Q: The target is an NADPH-dependent FMN reductase-like domain-containing protein from Bacteroidota, and the design is an 86-residue minibinder.

Target: MSEIYTIVSGTNRPGSNTEKVARHYQQVLKSKNITPNFISLEGWKYVDKTPEFVQLESDMLVPATKFIFICPEYNGSIPGVLKLMFDISDYKKVWWGKKALLTGVATGRGGNLRGLEHLTSILHYLRVVVHPNKLPISLVHNLMHGSGDFHDAGTVKAIEMQVEEFIQF

Starting design: MLSSEERREIREREQQESAAYNAYMAQQIGNVLQMALNTGDGKKRELYVKYAEVLAELLADSMKAFIKELAEAEDDDGGGGGRRRV

In silico complex, binder last:
Amino acid sequence: MSEIYTIVSGTNRPGSNTEKVARHYQQVLKSKNITPNFISLEGWKYVDKTPEFVQLESDMLVPATKFIFICPEYNGSIPGVLKLMFDISDYKKVWWGKKALLTGVATGRGGNLRGLEHLTSILHYLRVVVHPNKLPISLVHNLMHGSGDFHDAGTVKAIEMQVEEFIQF
Amino acid sequence: MLSSEERREIREREQQESAAYNAYMAQQIGNVLQMALNTGDGKKRELYVKYAEVLAELLADSMKAFIKELAEAEDDDGGGGGRRRV
Repeated sequence: MSEIYTIVSGTNRPGSNTEKVARHYQQVLKSKNITPNFISLEGWKYVDKTPEFVQLESDMLVPATKFIFICPEYNGSIPGVLKLMFDISDYKKVWWGKKALLTGVATGRGGNLRGLEHLTSILHYLRVVVHPNKLPISLVHNLMHGSGDFHDAGTVKAIEMQVEEFIQF
Repeated sequence: MLSSEERREIREREQQESAAYNAYMAQQIGNVLQMALNTGDGKKRELYVKYAEVLAELLADSMKAFIKELAEAEDDDGGGGGRRRV
């Protein structure tokens, strides 16, 4: 059975550093011959199971075997829209028995350690197996060009190795 | 416009966040090396060791930046003449 990867860019803010990092993870997977689904929460307005959400859930959440969450820190936690996605999803069909990789992003020096721990707790409740190698990316705005391409070789290498570990997970 | 006290408070909070980041990364290096010891799969062990090396390089860079900023903050704390001499 082949693995199906879904990347979640966990913020609703347009033009976010979070989405730029998520696109880099997409590129890394593609370089390893894996074409993931990509979910951006940019402009996310769903508070209920609309037909549009149900279609996204059916196409990109339910079939996924592995998730990659790229998540900023909003007020010491995950963004509210990311929590809403969990709250309205069919938890047994979407989450139970799945695997997840977590990467925190922050313009501050902490790299979203608090949000990473909160997200881990949510996913563990949902019976998701969270990969132990969670990567906090601090000062993210200093690591990328305005285009979103990373220029920091250490961070690029860390992401590539983290993704390779997750592929083997 | 930030006051002198507000700039100092922000700097101190950033230093605490940096220390927490450094501590987390150090713990992750140890965890990944333990994973390398626990696996019977040579390919996974090689991958874990390599990842630990990369994290160690990132930690070293973060610690250098932290040490530099700590030294600069001591130079700036005297901003009106008083605290710079401490």

How does the binder sit?

A: Every structure and mutation effect here is computed by a model, not measured. The binder's first helix lies along target R109, L113 and the stretch from P132 to S138. Its second meets the target helix running from G154 to E165.

Q: What does the first trial, S4K, do?

A: Binder S4, early in helix 1, has no lasting contact with the target. The mutation is predicted to be harmless. Lysine finds no partner either, and the start remains the running best.

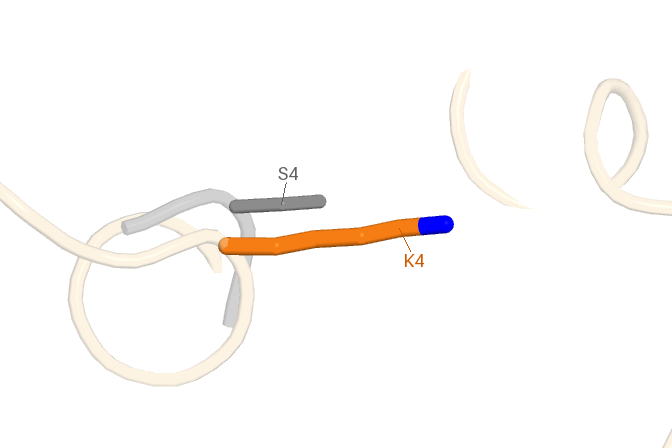
Binder mutation S4K, with the old side chain gray and the new one orange; target residues, blue in close-ups, are too distant to appear. Dashes in these pictures mark polar contacts in a single prediction; only those that persist from model to model count as bonds in the text.

Q: And Y24F with V86S?

A: Y24, in helix 1, rests against target L113 and P136 and hydrogen-bonds to the K134 backbone, while V86 lies free at the tail. The pair outperforms in silico and becomes the running best. F24 loses the hydrogen bond but touches all three residues. This largely nonpolar patch may prefer a ring without a hydroxyl, though the two mutations are not separated.

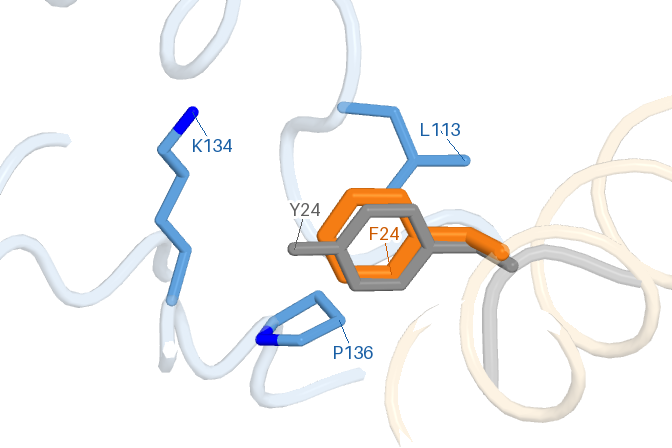
Y24F beside target L113, K134 and P136.

Q: What about E17L with L58F?

A: E17, in helix 1, touches target R109 and forms a salt bridge with R114; L58, in helix 2, meets target G154. Predicted affinity decreases, so both are dropped. The R109 and G154 contacts persist, but leucine cannot pair with R114's charge. That loss or the bulkier F58 could be responsible.

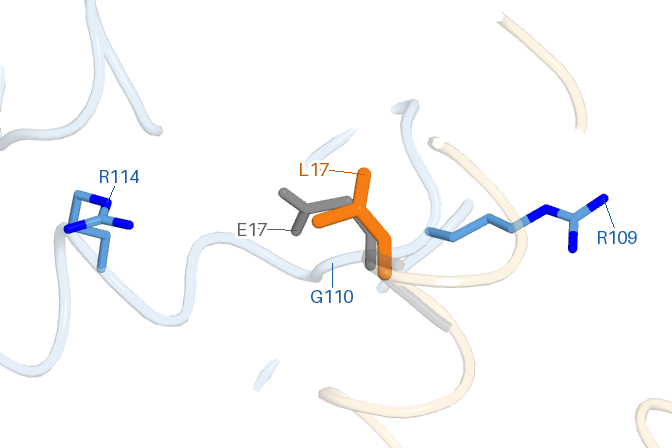
E17L with target R109, G110 and R114.

Q: How does Y51T fare?

A: Y51, in helix 2, spreads across target N133, A158, M161, Q162 and E165. The design ranks far better and is the new running best. T51 touches only M161 and E165, hydrogen-bonding to the latter. Meanwhile, binder F24 reaches target L116, and binder N31 bonds to the backbone of target P132. The smaller side chain probably lets both helices settle more snugly.

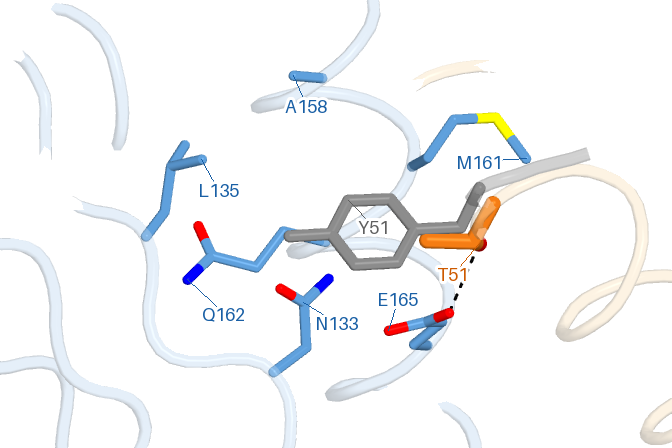
Y51T among target N133, A158, M161, Q162 and E165.

Q: What comes of N38A?

A: N38, in helix 1, does not engage the target. The predicted effect is neutral. Alanine adds no contact, and the mutation is not kept.

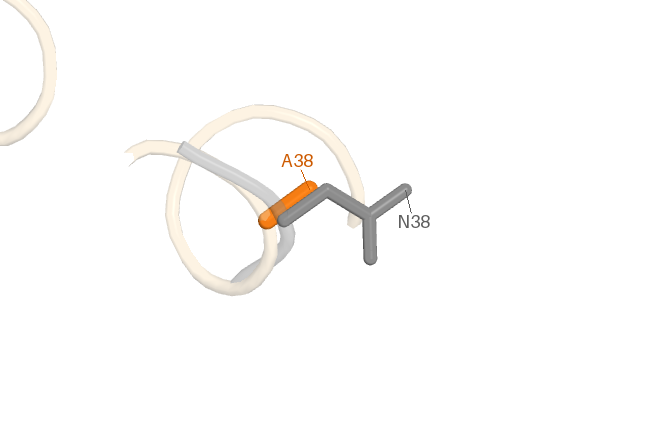
N38A, with no target residue near enough to draw.

Q: And M35W with L58V?

A: M35, in helix 1, nestles against target H131, P132 and F169, and L58 meets target G154. The pair is predicted to be harmful and is discarded. V58 still reaches G154, but W35 trades H131 and F169 for N133, and binder N31 loses its backbone bond. Tryptophan may be too bulky here, although valine could share the blame.

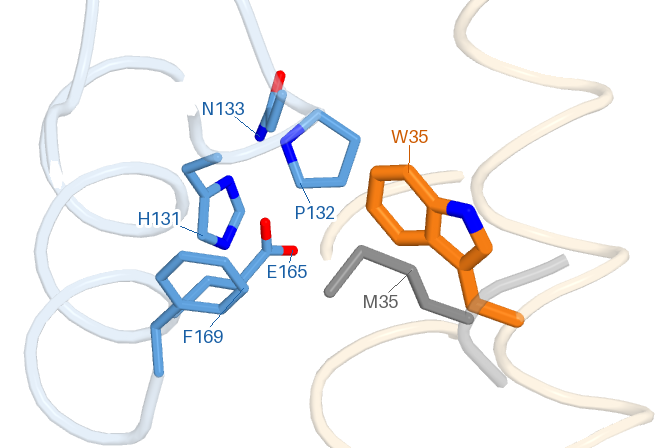
M35W near target H131, P132, N133 and F169.

Q: What happens with Y21K, L47I and V54L?

A: Y21, in helix 1, covers target G110, P136 and S138. In helix 2, L47 touches target E164 and E165, and V54 touches target K157 and A158. This design ranks far worse, leaving the running best unchanged. The model cannot place it reliably, so there are no new contacts to read. Replacing a ring with a positive charge near target R109 is a plausible but unisolated cause.

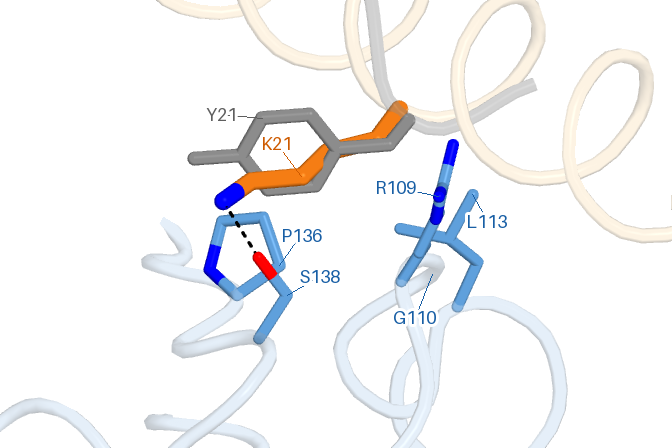
Y21K with target R109, G110, P136 and S138.

Q: Does Q15E change anything?

A: Q15, in helix 1, only grazes target R109. The ranking holds about level, so glutamine stays. Glutamate is just as peripheral, probably too much so for the opposite charges to help.

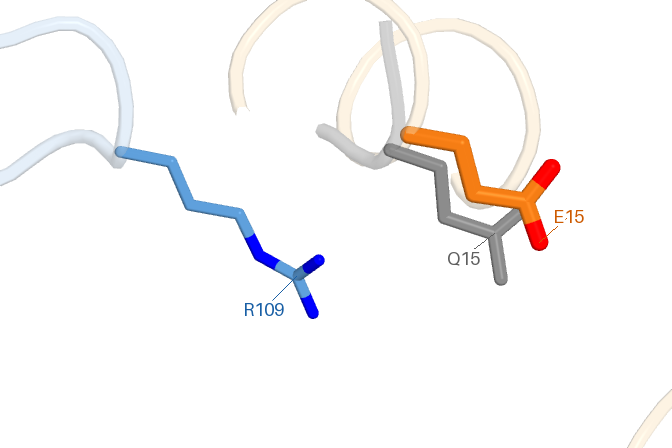
Q15E beside target R109.

Q: What about Q28G?

A: Q28, in helix 1, leans on target K134 and hydrogen-bonds to its backbone. The mutation is predicted to be harmless, but is not adopted. Glycine gives up those contacts, and binder N31 loses hold of target P132, suggesting that these interactions are dispensable.

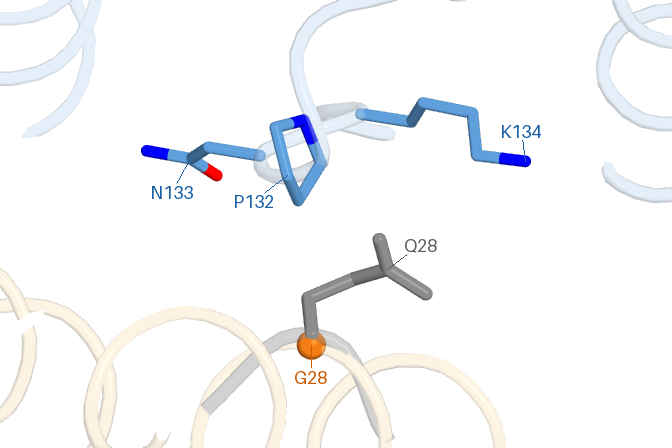
Q28G near target P132, N133 and K134.

Q: And G82S?

A: G82 sits in the binder's tail with no settled target contact. Predicted affinity is essentially unchanged. Serine is equally uninvolved, and the running best stands.

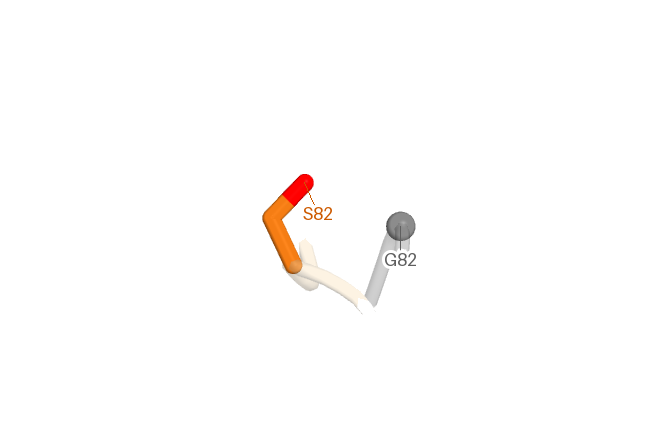
G82S, with no target residue within drawing range.

Q: How do A19L, N22M and T51S do together?

A: A19 and N22, in helix 1, have no regular partners, while T51 contacts target M161 and E165. The predicted effect is positive, and all three enter the running best. S51 retains threonine's contacts and hydrogen bond, and L19 and M22 stay unengaged. Binder V32 now meets target E165, although binder E17 loses its salt bridge. Further trimming at position 51 may help, but no one mutation can take the credit.

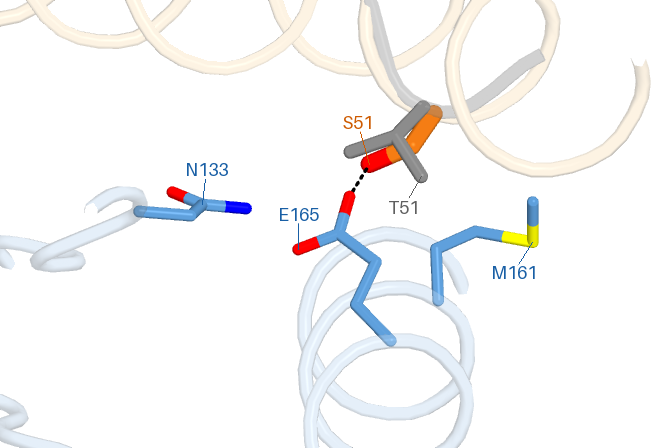
T51S with target N133, M161 and E165.

Q: What of S18T, Y21F and S62N?

A: S18, in helix 1, brushes target R109; Y21 covers target G110, P136 and S138; and S62, in helix 2, is off the interface. The design ranks about the same and is not kept. The replacements behave like their predecessors, so the ring at position 21 seems not to need its hydroxyl.

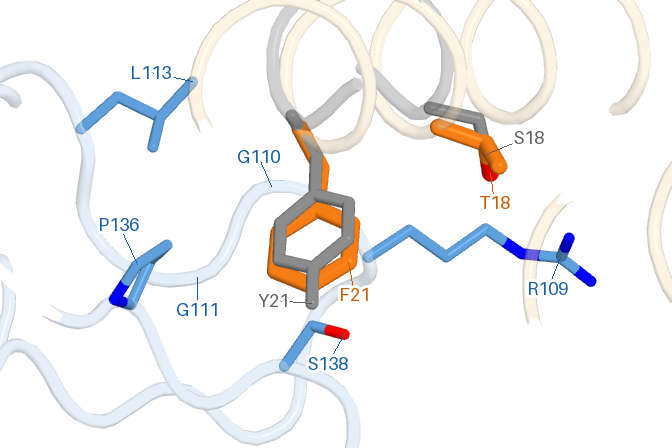
Y21F and S18T near target R109, G110, P136 and S138.

Q: And S51Y, S62A and E69D?

A: S51 touches target M161 and bonds to E165, S62 is free, and E69, in helix 2, forms a salt bridge with target R109. Predicted affinity decreases sharply, and the set is rejected. D69 keeps the bridge and A62 stays free. Y51 regains its broad footprint, while binder F24 loses target L116 and binder N31 loses its backbone bond. This mirrors Y51T, making tyrosine's bulk the likely cause.

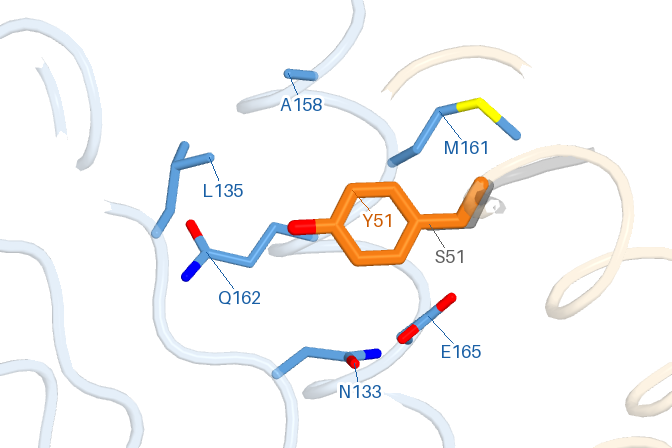
S51Y among target N133, A158, M161, Q162 and E165.

Q: What does Q28Y do?

A: Q28 still rests on target K134 and bonds to its backbone. The predicted effect is strongly negative, so glutamine remains. Y28 touches target K134 and P136 and hydrogen-bonds to E117, but binder F24 loses target L116 and K134. Since glycine is tolerated here, the likelier problem is a large ring displacing F24, rather than the missing glutamine.

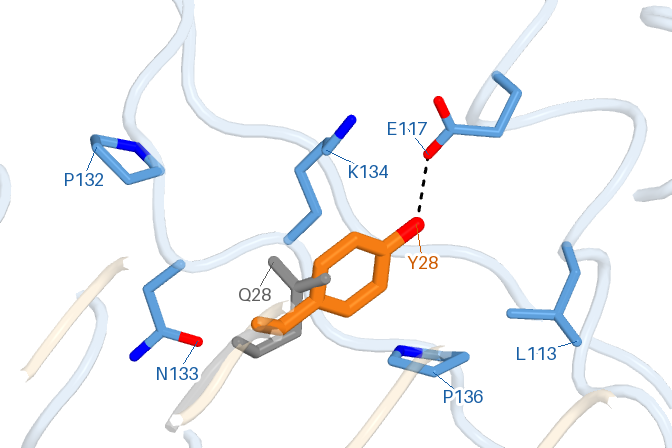
Y28 from Q28Y beside target E117, K134 and P136.

Q: How about S18K, Y21W and M35G?

A: S18 skims target R109, Y21 covers target G110, P136 and S138, and M35 touches target H131 and P132. The trio underperforms in silico and is dropped. K18 lies against the like-charged R109, W21 exchanges S138 for a bond to the P136 backbone, and G35 loses methionine's contacts. Any of these could contribute.

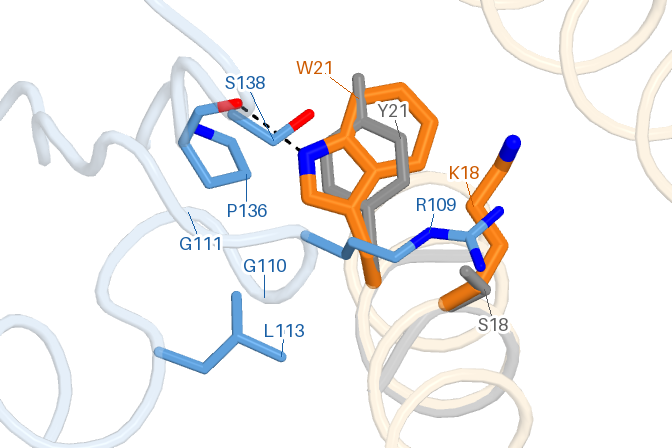
Y21W and S18K with target R109, G110, P136 and S138.

Q: And D61N, S62A and G80D?

A: D61 and S62 in helix 2 and G80 in the tail all lack stable target contacts. The predicted effect is neutral, and none is retained. Their replacements also stay clear of the target.

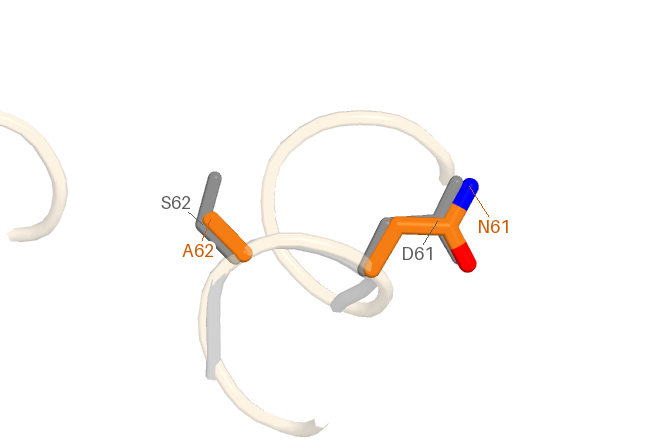
D61N and S62A, with no target residue close enough to show.

Q: Which design is best overall?

A: The one carrying A19L, N22M, Y24F, Y51S and V86S. It ranks far better than the start, with a confidently predicted interface.

Final design: MLSSEERREIREREQQESLAYMAFMAQQIGNVLQMALNTGDGKKRELYVKSAEVLAELLADSMKAFIKELAEAEDDDGGGGGRRRS

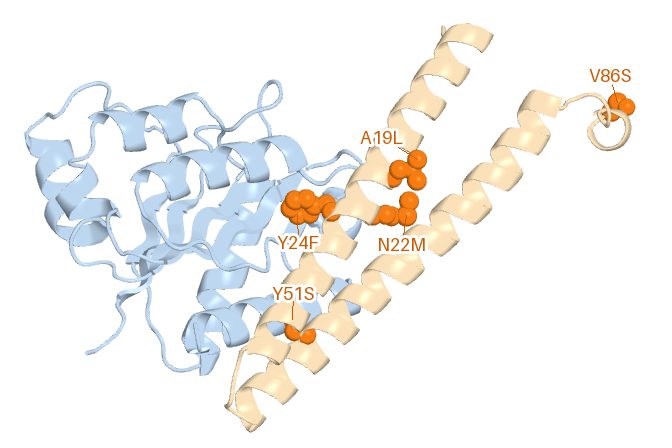
The final complex, with the target pale blue, the binder pale orange and side chains that differ from the start as orange spheres.

Q: What does this target want from a binder?

A: The predictions favor a nonpolar face on helix 1: tyrosine or phenylalanine at 21 over target G110, P136 and S138, phenylalanine at 24 against target L113, L116, K134 and P136, and methionines at 25 and 35 beside the target's prolines. On helix 2, the clearest preference is for serine or threonine at 51, hydrogen-bonded to target E165. Binder L47, Y48, V54 and L58 line that target helix, while binder E14, E17 and E69 gather around target R109, though none of these is tested alone.

The predictions argue most clearly against tyrosine at 28 or 51, where extra contacts seem to come at F24's expense. Less certainly, because the mutations come in groups, they discourage lysine or tryptophan at 21 and replacing M35 or L58 with something larger or smaller.